The target is a DUF3168 domain-containing protein from Burkholderiaceae.

Target sequence: MIQEDLQTLLATVAAGGLSPEQAVQNGAFPYIVYSRMASPVNNVLEGNGNPRINNTHFELSIWGQTYAQAVQTAKLVAQTMQGWTVQNVLLRETDLFEADVRLYRVVQEYSVWHYD

Starting minibinder sequence: SQHERRVAQPERAVEYVINLMESALKDAQKYLNKAASTSSSEKRRRYLSEAADYLGDARLLGAYYNYYQGQLRDAREALARAQ

Backbone model:
């Protein structure tokens, strides 16, 4: 599954690792949380044949204790994604400060093209 | 600039989709040619099924092309407003 391939690719980019949906408790900083986004395209195509290609949009949240830590980690994530053999594009990147938890967050959205 | 980066990202997305569409259409044509040149009705059926699946890829990629083109248009309008 593409989620497992993403996990393998990014497992060691951040000291706190990569986790689906939610942060692991007592994890180190920086850490990365990913989720699969809703498809931006409805499947309303007519015709014979079943598409073999798939597109998955992932949202990555890169969490850091400082702005520099979050941004530097996000840059490394982007470089790692760019070097990945799976075709992908960084569509969006936003820097945030989450006041309630006093953490810096970089949100990235990737479009990933894969078979299976 | 931030606005220029926001244009470059959907530009790359469109570029990937175009390349994938070209590859899918090329593969579909290959299997259509194989279907036309075989005398085996079983092989012809399989080749036509392969071609249909690649044409399905191209149709899906066309929908994503339209989606990313919309994002690109919006990004270019935002850049123009910032200037």
């Amino acid at each position: 599954m593409i989620q497992e391939d993403l996990q393998t690719l990014l497992a060691t980019v951040a000291a706190g690792g990569l986790s689906p949906e939610q942060a692991v408790q007592n994890g180190a900083f920086p850490y990365i949380v990913y989720s699969r986004m809703a498809s931006p395209v409805n499947n309303v195509l007519e015709g014979n044949g079943n598409p073999r290609i798939n597109n998955t949009h992932f949202e990555l949240s890169i969490w850091g204790q400082t702005y520099a830590q979050a941004v530097q980690t996000a840059k490394l994530v982007a470089q790692t994604m760019q070097g990945w053999t799976v075709q992908n594009v960084l569509l969006r990147e936003t820097d945030l400060f989450e006041a309630d938890v006093r953490l810096y967050r970089v949100v990235q959205e990737y479009s990933v093209w894969h078979y299976d | 600039s931030q606005h220029e980066r926001r244009v470059a990202q959907p530009e790359r997305a469109v570029e990937y989709v175009i390349n994938l569409m070209e590859s899918a259409l090329k593969d579909a044509q290959k299997y259509l040619n194989k279907a036309a040149s075989t005398s085996s009705s079983e092989k012809r059926r399989r080749y036509l099924s392969e071609a249909a699946d690649y044409l399905g890829d191209a149709r899906l990629l066309g929908a994503y092309y339209n989606y990313y083109q919309g994002q690109l248009r919006d990004a270019r309008e935002a850049l123009a407003r910032a200037q």

Every structure and every effect on binding described here is computed rather than measured.

With isoleucine in place of Gln9, on the binder's first helix, predicted binding is much lower than for the starting design, our initial reference. The glutamine rests against the target's Leu90 and Leu91, so a hydrophobic replacement might look natural. Yet the variant cannot be placed on the target with confidence, leaving no new contacts to explain the loss.

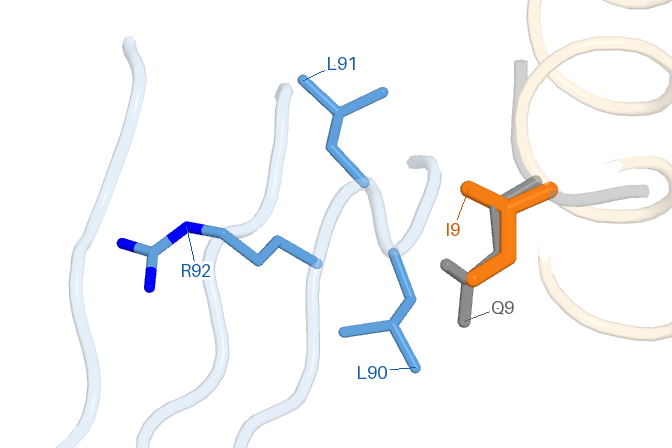
Isoleucine (orange) in place of the binder's Gln9 (gray), with the target's Leu90, Leu91 and Arg92 in blue. Each close-up shows one of several predicted models, with close polar atoms joined by dashes; a bond that most other predictions lack is treated as absent in the text.

Carrying tyrosine in place of Leu60, on the binder's second helix, the modelled complex appears less stable than the reference. The leucine sits among the target's nonpolar Leu45, Pro51 and Ile53. No reliable arrangement emerges with tyrosine, perhaps because its broad, rigid ring fits that space poorly.

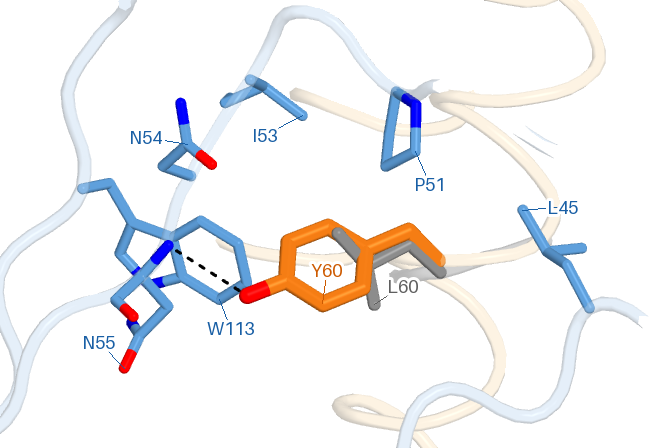
Tyrosine in place of Leu60, with target residues including Leu45, Pro51 and Ile53.

Putting alanine in place of Gly56, on the second helix, should make binding tighter. Glycine only grazes the target's Pro51, whereas alanine nestles against Gly49, Asn50 and Pro51 of that loop, although the binder's Leu60 gives up its own contact with Pro51. The added methyl group probably fills a small gap, and alanine also favors a helix more than glycine does. This variant becomes the reference.

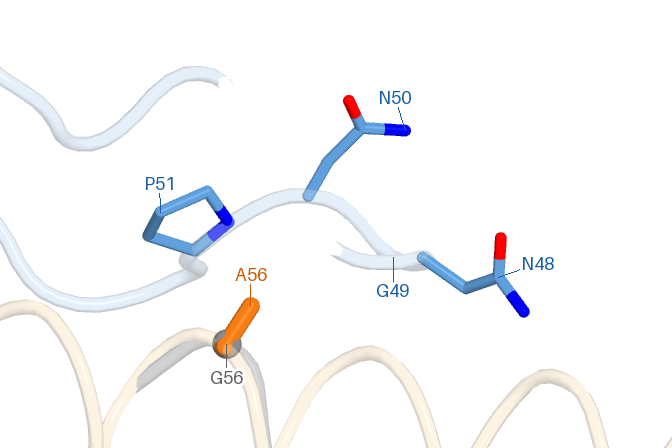
Alanine in place of Gly56, beside the target loop from Asn48 to Pro51.

If valine were put in place of Tyr67, on the second helix, binding would probably be improved, according to the prediction. The tyrosine lies against the target's Pro40 and Val41, while valine merely brushes its Leu91.

Elsewhere, the binder's Tyr16 and Leu60 gain contact with the target's Trp113, and its Leu61 with the target's Ile53. Meanwhile, binder residues Gln9, Tyr16 and Leu20 part from the target's Leu91, Val89 and Ile53, respectively. The benefit may come from this resettling, since the valine itself touches so little. The swap is carried forward.

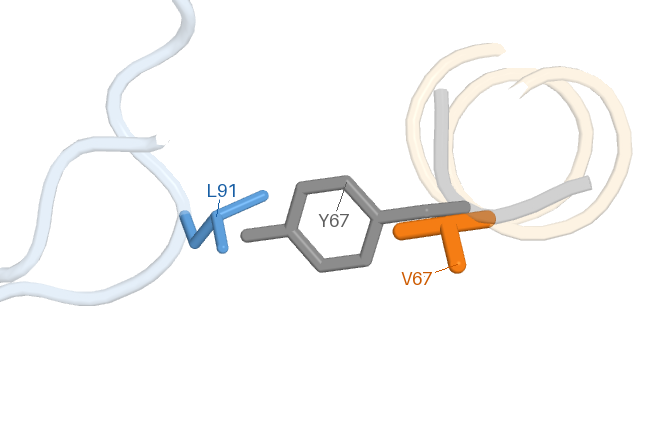
Valine in place of Tyr67 near the target's Leu91, with the old binder laid onto the new pose.

For glutamate in place of Arg59, on the second helix, computed binding is far lower. The arginine makes hydrogen bonds to the target's backbone at Glu46 and Asn48, and the variant finds no convincing way to dock. Glutamate cannot donate hydrogen bonds to backbone carbonyls, and it would bring negative charge near the target's Glu46; either could contribute.

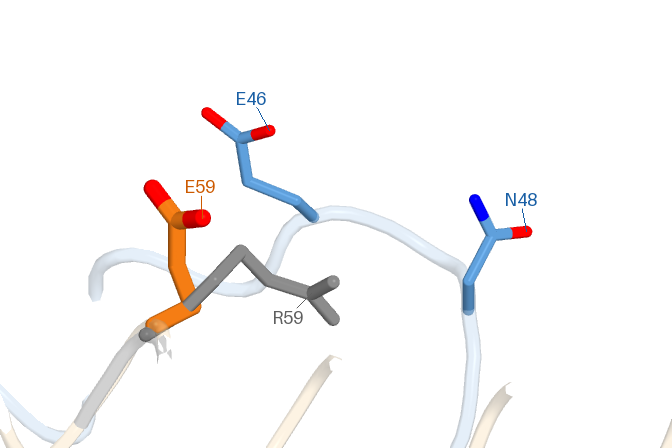
Glutamate in place of Arg59, laid onto the earlier pose beside the target's Glu46 and Asn48.

With leucine in place of Tyr16, on the first helix, the predicted complex appears more stable than the reference. The tyrosine touches the target's Ile53, Gln87 and Trp113. Leucine keeps the latter two and adds Asn88 and Val89, lying along a target strand.

The binder's Gln9 also regains the target's Leu91, and its Leu20 meets the target's Ile53 and Trp113. In exchange, the binder's Leu60 leaves Trp113, and its Tyr64 loses hydrogen bonds to the target's Asn55 and His57. A smaller side chain that is still hydrophobic may let the first helix sit more snugly. The reference now includes this swap alongside Ala56 and Val67.

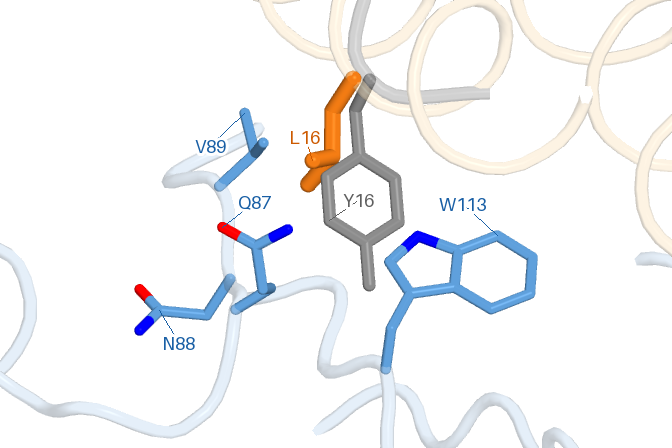
Leucine in place of Tyr16, with the target's Gln87, Asn88, Val89 and Trp113 and the old binder laid onto the new pose.

Giving the binder lysine in place of Arg59 is expected to leave binding about the same. Here the arginine touches the target's Gly47 and bonds to the backbone of Asn48; lysine instead touches the target's Val44 and bonds to the backbone of Glu46. Either long, positive side chain seems able to find a partner on this loop. The reference keeps arginine.

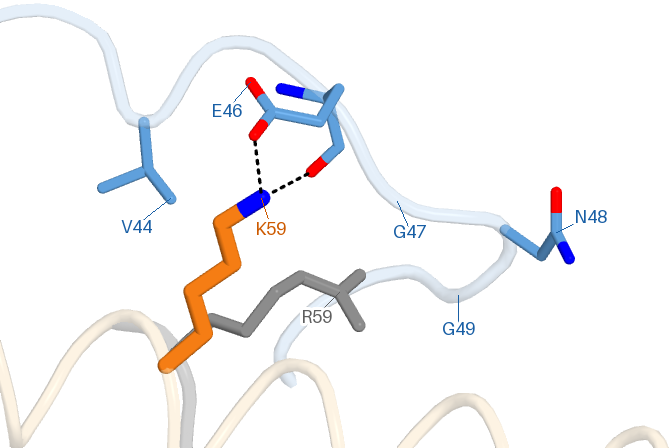
Lysine in place of Arg59, with the target's Val44 and Glu46 through Gly49.

Were glutamine put in place of Tyr64, on the second helix, predicted binding would be badly compromised. The tyrosine forms a hydrogen bond with the target's Ser39 and fits against Pro40, Val41, Asn55 and Trp113, bridging a loop and the strands. Glutamine retains only Val41 and Trp113. Nearby, the binder's Leu60 changes partners and its Tyr68 loses a hydrogen bond to the target's His57. A flexible amide apparently cannot replace the broad ring and its hydroxyl.

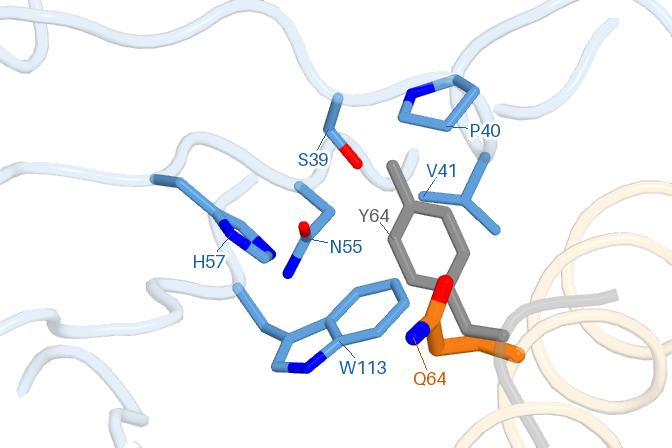
Glutamine in place of Tyr64, among the target's Ser39, Pro40, Val41, Asn55, His57 and Trp113.

For tryptophan in place of Asp57, on the second helix, modelled binding is much lower. The aspartate tucks against the target's Pro51, Arg52 and Ile53, making hydrogen bonds to the backbone of the last two. With tryptophan the binder shifts: the new ring meets the target's Asn42, Val44 and Trp113, and the binder's Leu16 leaves the target's Asn88 and Val89. A small carboxylate suits backbone NH groups, and the bulky ring probably both removes that anchor and crowds the loop.

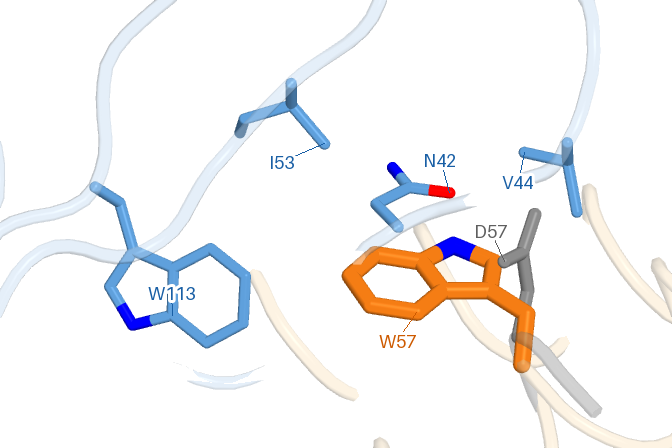
Tryptophan in place of Asp57, with the target's Asn42, Val44, Ile53 and Trp113 and the old binder laid onto the new pose.

Carrying serine in place of Leu16, the computed complex appears far less stable than the reference. Leucine's packing against the target's Gln87, Asn88, Val89 and Trp113 gives way to a hydrogen bond with Gln87, which the binder's Leu20 now also touches. The new bond probably repays little of the lost nonpolar contact, since water can satisfy the same polar groups.

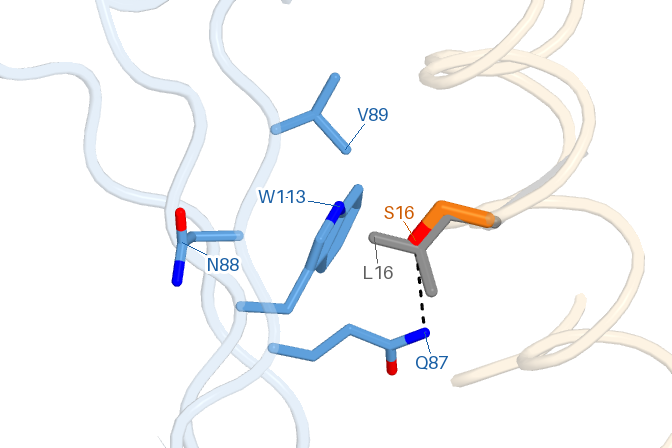
Serine in place of Leu16, facing the target's Gln87, Asn88, Val89 and Trp113.

Introducing lysine in place of Leu60 should make little difference to predicted binding. Leucine at this stage contacts the target's Val44 and Ile53. Lysine lies along the target's Pro51 and Ile53, with hydrogen bonds to Asn54 and the Ile53 backbone, while the binder's Asp57 loses its packing against the target's Arg52. Unlike tyrosine, lysine has a slender, flexible stem that may stand in for leucine. The swap is not kept.

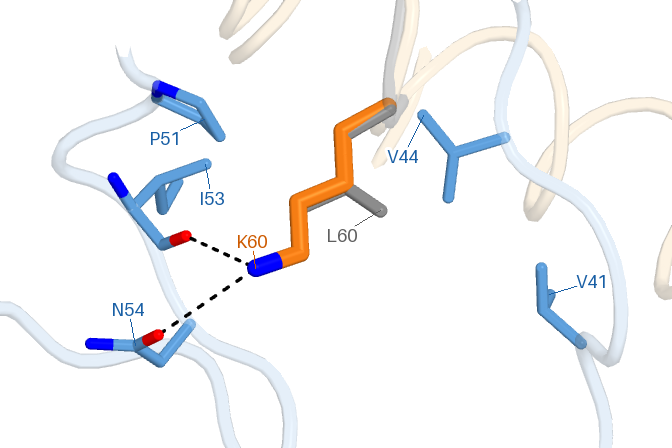
Lysine in place of Leu60, with the target's Val41, Val44, Pro51, Ile53 and Asn54.

If leucine were put in place of Tyr68, on the second helix, binding would be expected to suffer severely. The tyrosine makes hydrogen bonds to the target's His57 and Ser111 and leans on His57 and Leu91. Leucine holds no consistent contact, the binder moves, and its Tyr64 loses the bond to the target's Ser39. This site seems to need tyrosine's reach and polar tip.

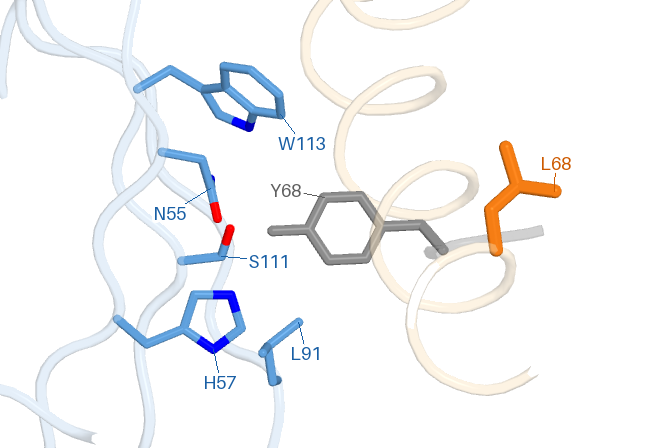
Leucine in place of Tyr68, with target residues including His57, Leu91 and Ser111.

With asparagine in place of Arg59, predicted binding is far lower. Arginine reaches the target's Gly47 and the backbone of Asn48, but this variant has no trustworthy placement. Asparagine is neutral, so repulsion cannot account for every loss here. Taken with glutamate and lysine, it suggests that length, positive charge or both are needed.

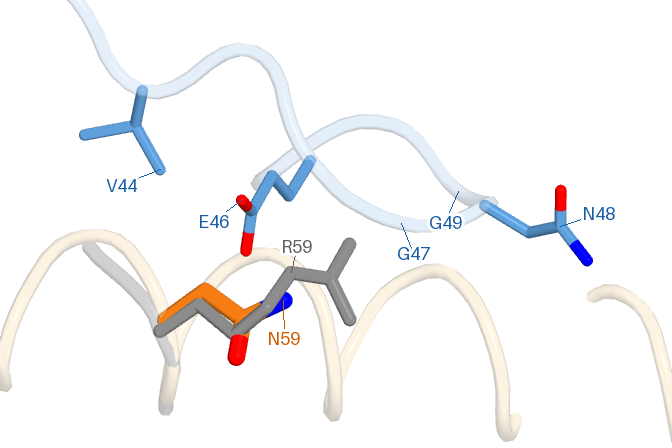
Asparagine in place of Arg59, laid onto the earlier pose near the target's Val44 and Glu46 through Gly49.

Bearing glutamate in place of Ala63, on the second helix, the modelled complex appears about as stable as the reference. Both side chains touch the target's Val41. There seems to be room for the larger, charged residue but no new partner to reward it, and alanine stays.

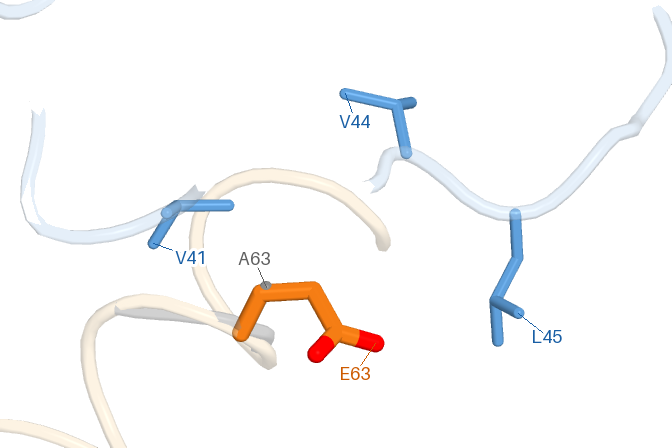
Glutamate in place of Ala63, near the target's Val41, Val44 and Leu45.

Putting asparagine in place of Asp53, on the second helix, should leave computed binding essentially unchanged. Both residues bond to the backbone of the target's Asn50 and touch its Arg52. The aspartate's salt bridge to Arg52 disappears, along with some packing here and at the binder's Asp57. That bridge therefore looks dispensable, perhaps because the binder's Glu50 also pairs with Arg52. The reference retains aspartate.

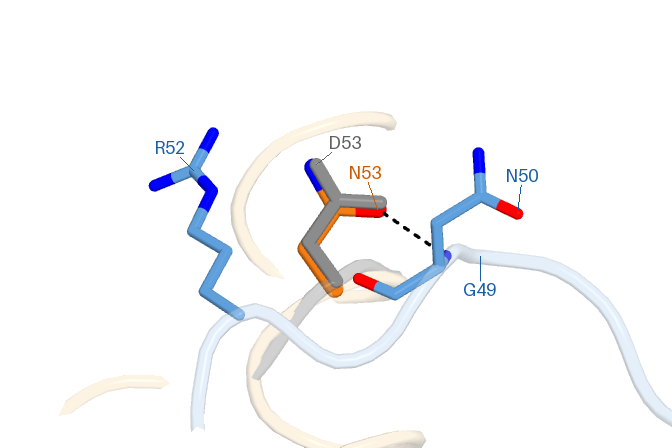
Asparagine in place of Asp53, beside the target's Gly49, Asn50 and Arg52.

If isoleucine stood in place of Tyr64, predicted binding would be greatly compromised. Isoleucine keeps the target's Val41 and Trp113 and adds Val44, but loses Ser39, Pro40 and Asn55. The binder shifts, and its Asp53 lets go of the target's Asn50. Hydrophobic character alone seems insufficient at this position.

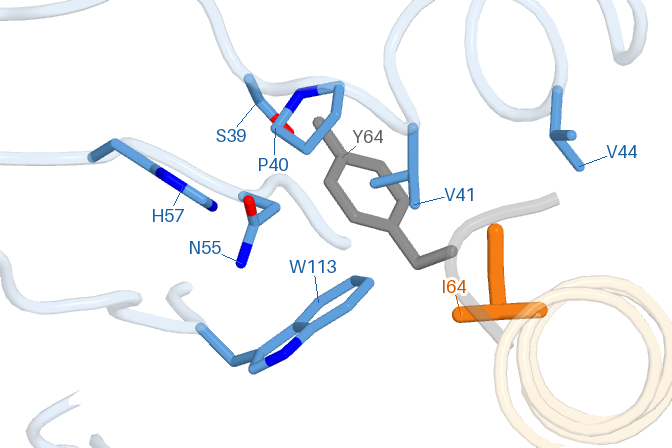
Isoleucine in place of Tyr64, with target residues including Ser39, Val41, Val44 and Trp113.

For valine in place of Tyr64, computed binding is much lower. Of tyrosine's partners on the target, only Val41 and Trp113 remain. The binder again moves, separating its Leu20 from the target's Ile53 and its Ala52 from the target's Asn48. Glutamine, isoleucine and valine all lack both the ring and the hydroxyl, so they cannot tell us which matters more.

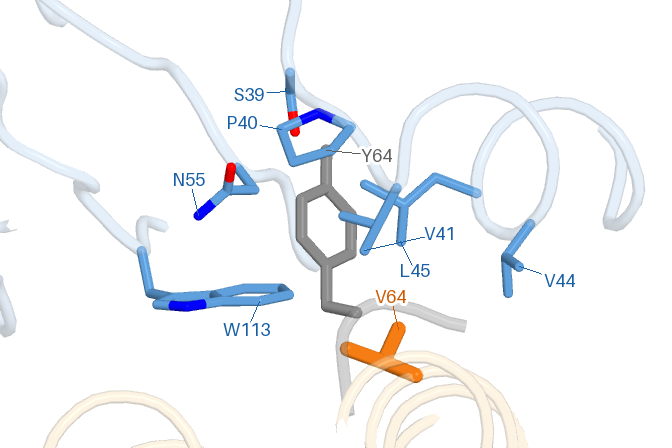
Valine in place of Tyr64, with target residues including Ser39, Pro40, Val41 and Trp113.

Carrying leucine in place of Asp57, the predicted complex appears far less stable than the reference. Aspartate bonds to the target's backbone at Arg52 and Ile53, which a leucine side chain cannot do, and no dependable pose is found. Because leucine is much nearer aspartate's size than tryptophan is, the missing hydrogen bonds are the likelier common cause.

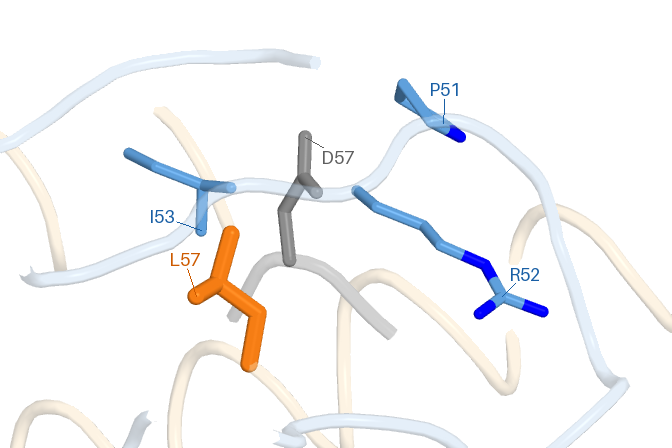
Leucine in place of Asp57, with the target's Pro51, Arg52 and Ile53.

Adding glutamate in place of Ala13, on the first helix, is expected to make binding much weaker. Alanine scarcely reaches the target's Val89 and Leu91. Glutamate presses on Leu91 and forms a hydrogen bond with the target's Ser111, but the binder shifts, pulling its Ala52 and Asp53 off the target's Asn48 and Asn50. Making room for a new contact here seems to cost more elsewhere than it gains.

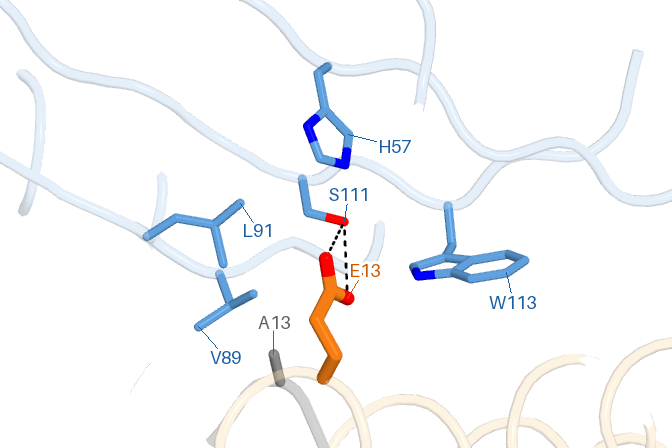
Glutamate in place of Ala13, with the target's His57, Val89, Leu91, Ser111 and Trp113.

The best design overall has alanine in place of Gly56, valine in place of Tyr67 and leucine in place of Tyr16, and is predicted to bind far better than the starting design.

Its sequence: SQHERRVAQPERAVELVINLMESALKDAQKYLNKAASTSSSEKRRRYLSEAADYLADARLLGAYYNVYQGQLRDAREALARAQ

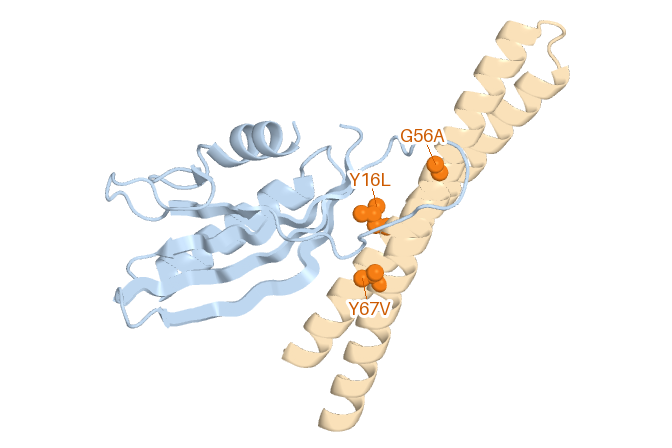
The whole final complex, with the target in pale blue, the binder in pale orange and the side chains that differ from the start as orange spheres.

The predictions favor a binder that combines a hydrophobic center with well-placed polar anchors. The binder's Leu16, Val17, Leu20 and Leu61 gather around the target's Trp113 and Ile53, with leucine preferred to tyrosine or serine at position 16. Tyrosine is favored at binder positions 64 and 68, where it supplies both packing and hydrogen bonds to the target's Ser39, His57 and Ser111. Along the target loop from Glu46 to Ile53, the binder does best with alanine at 56, aspartate at 57 to hold the backbone, and arginine or lysine at 59. Valine is preferred to tyrosine at 67, probably for indirect reasons.

The predictions leave room in the binder for asparagine at 53, lysine at 60 or glutamate at 63. They argue against replacing either anchoring tyrosine, and against hydrophobic residues at 57, short or acidic ones at 59, tyrosine at 60, glutamate at 13 and isoleucine at 9.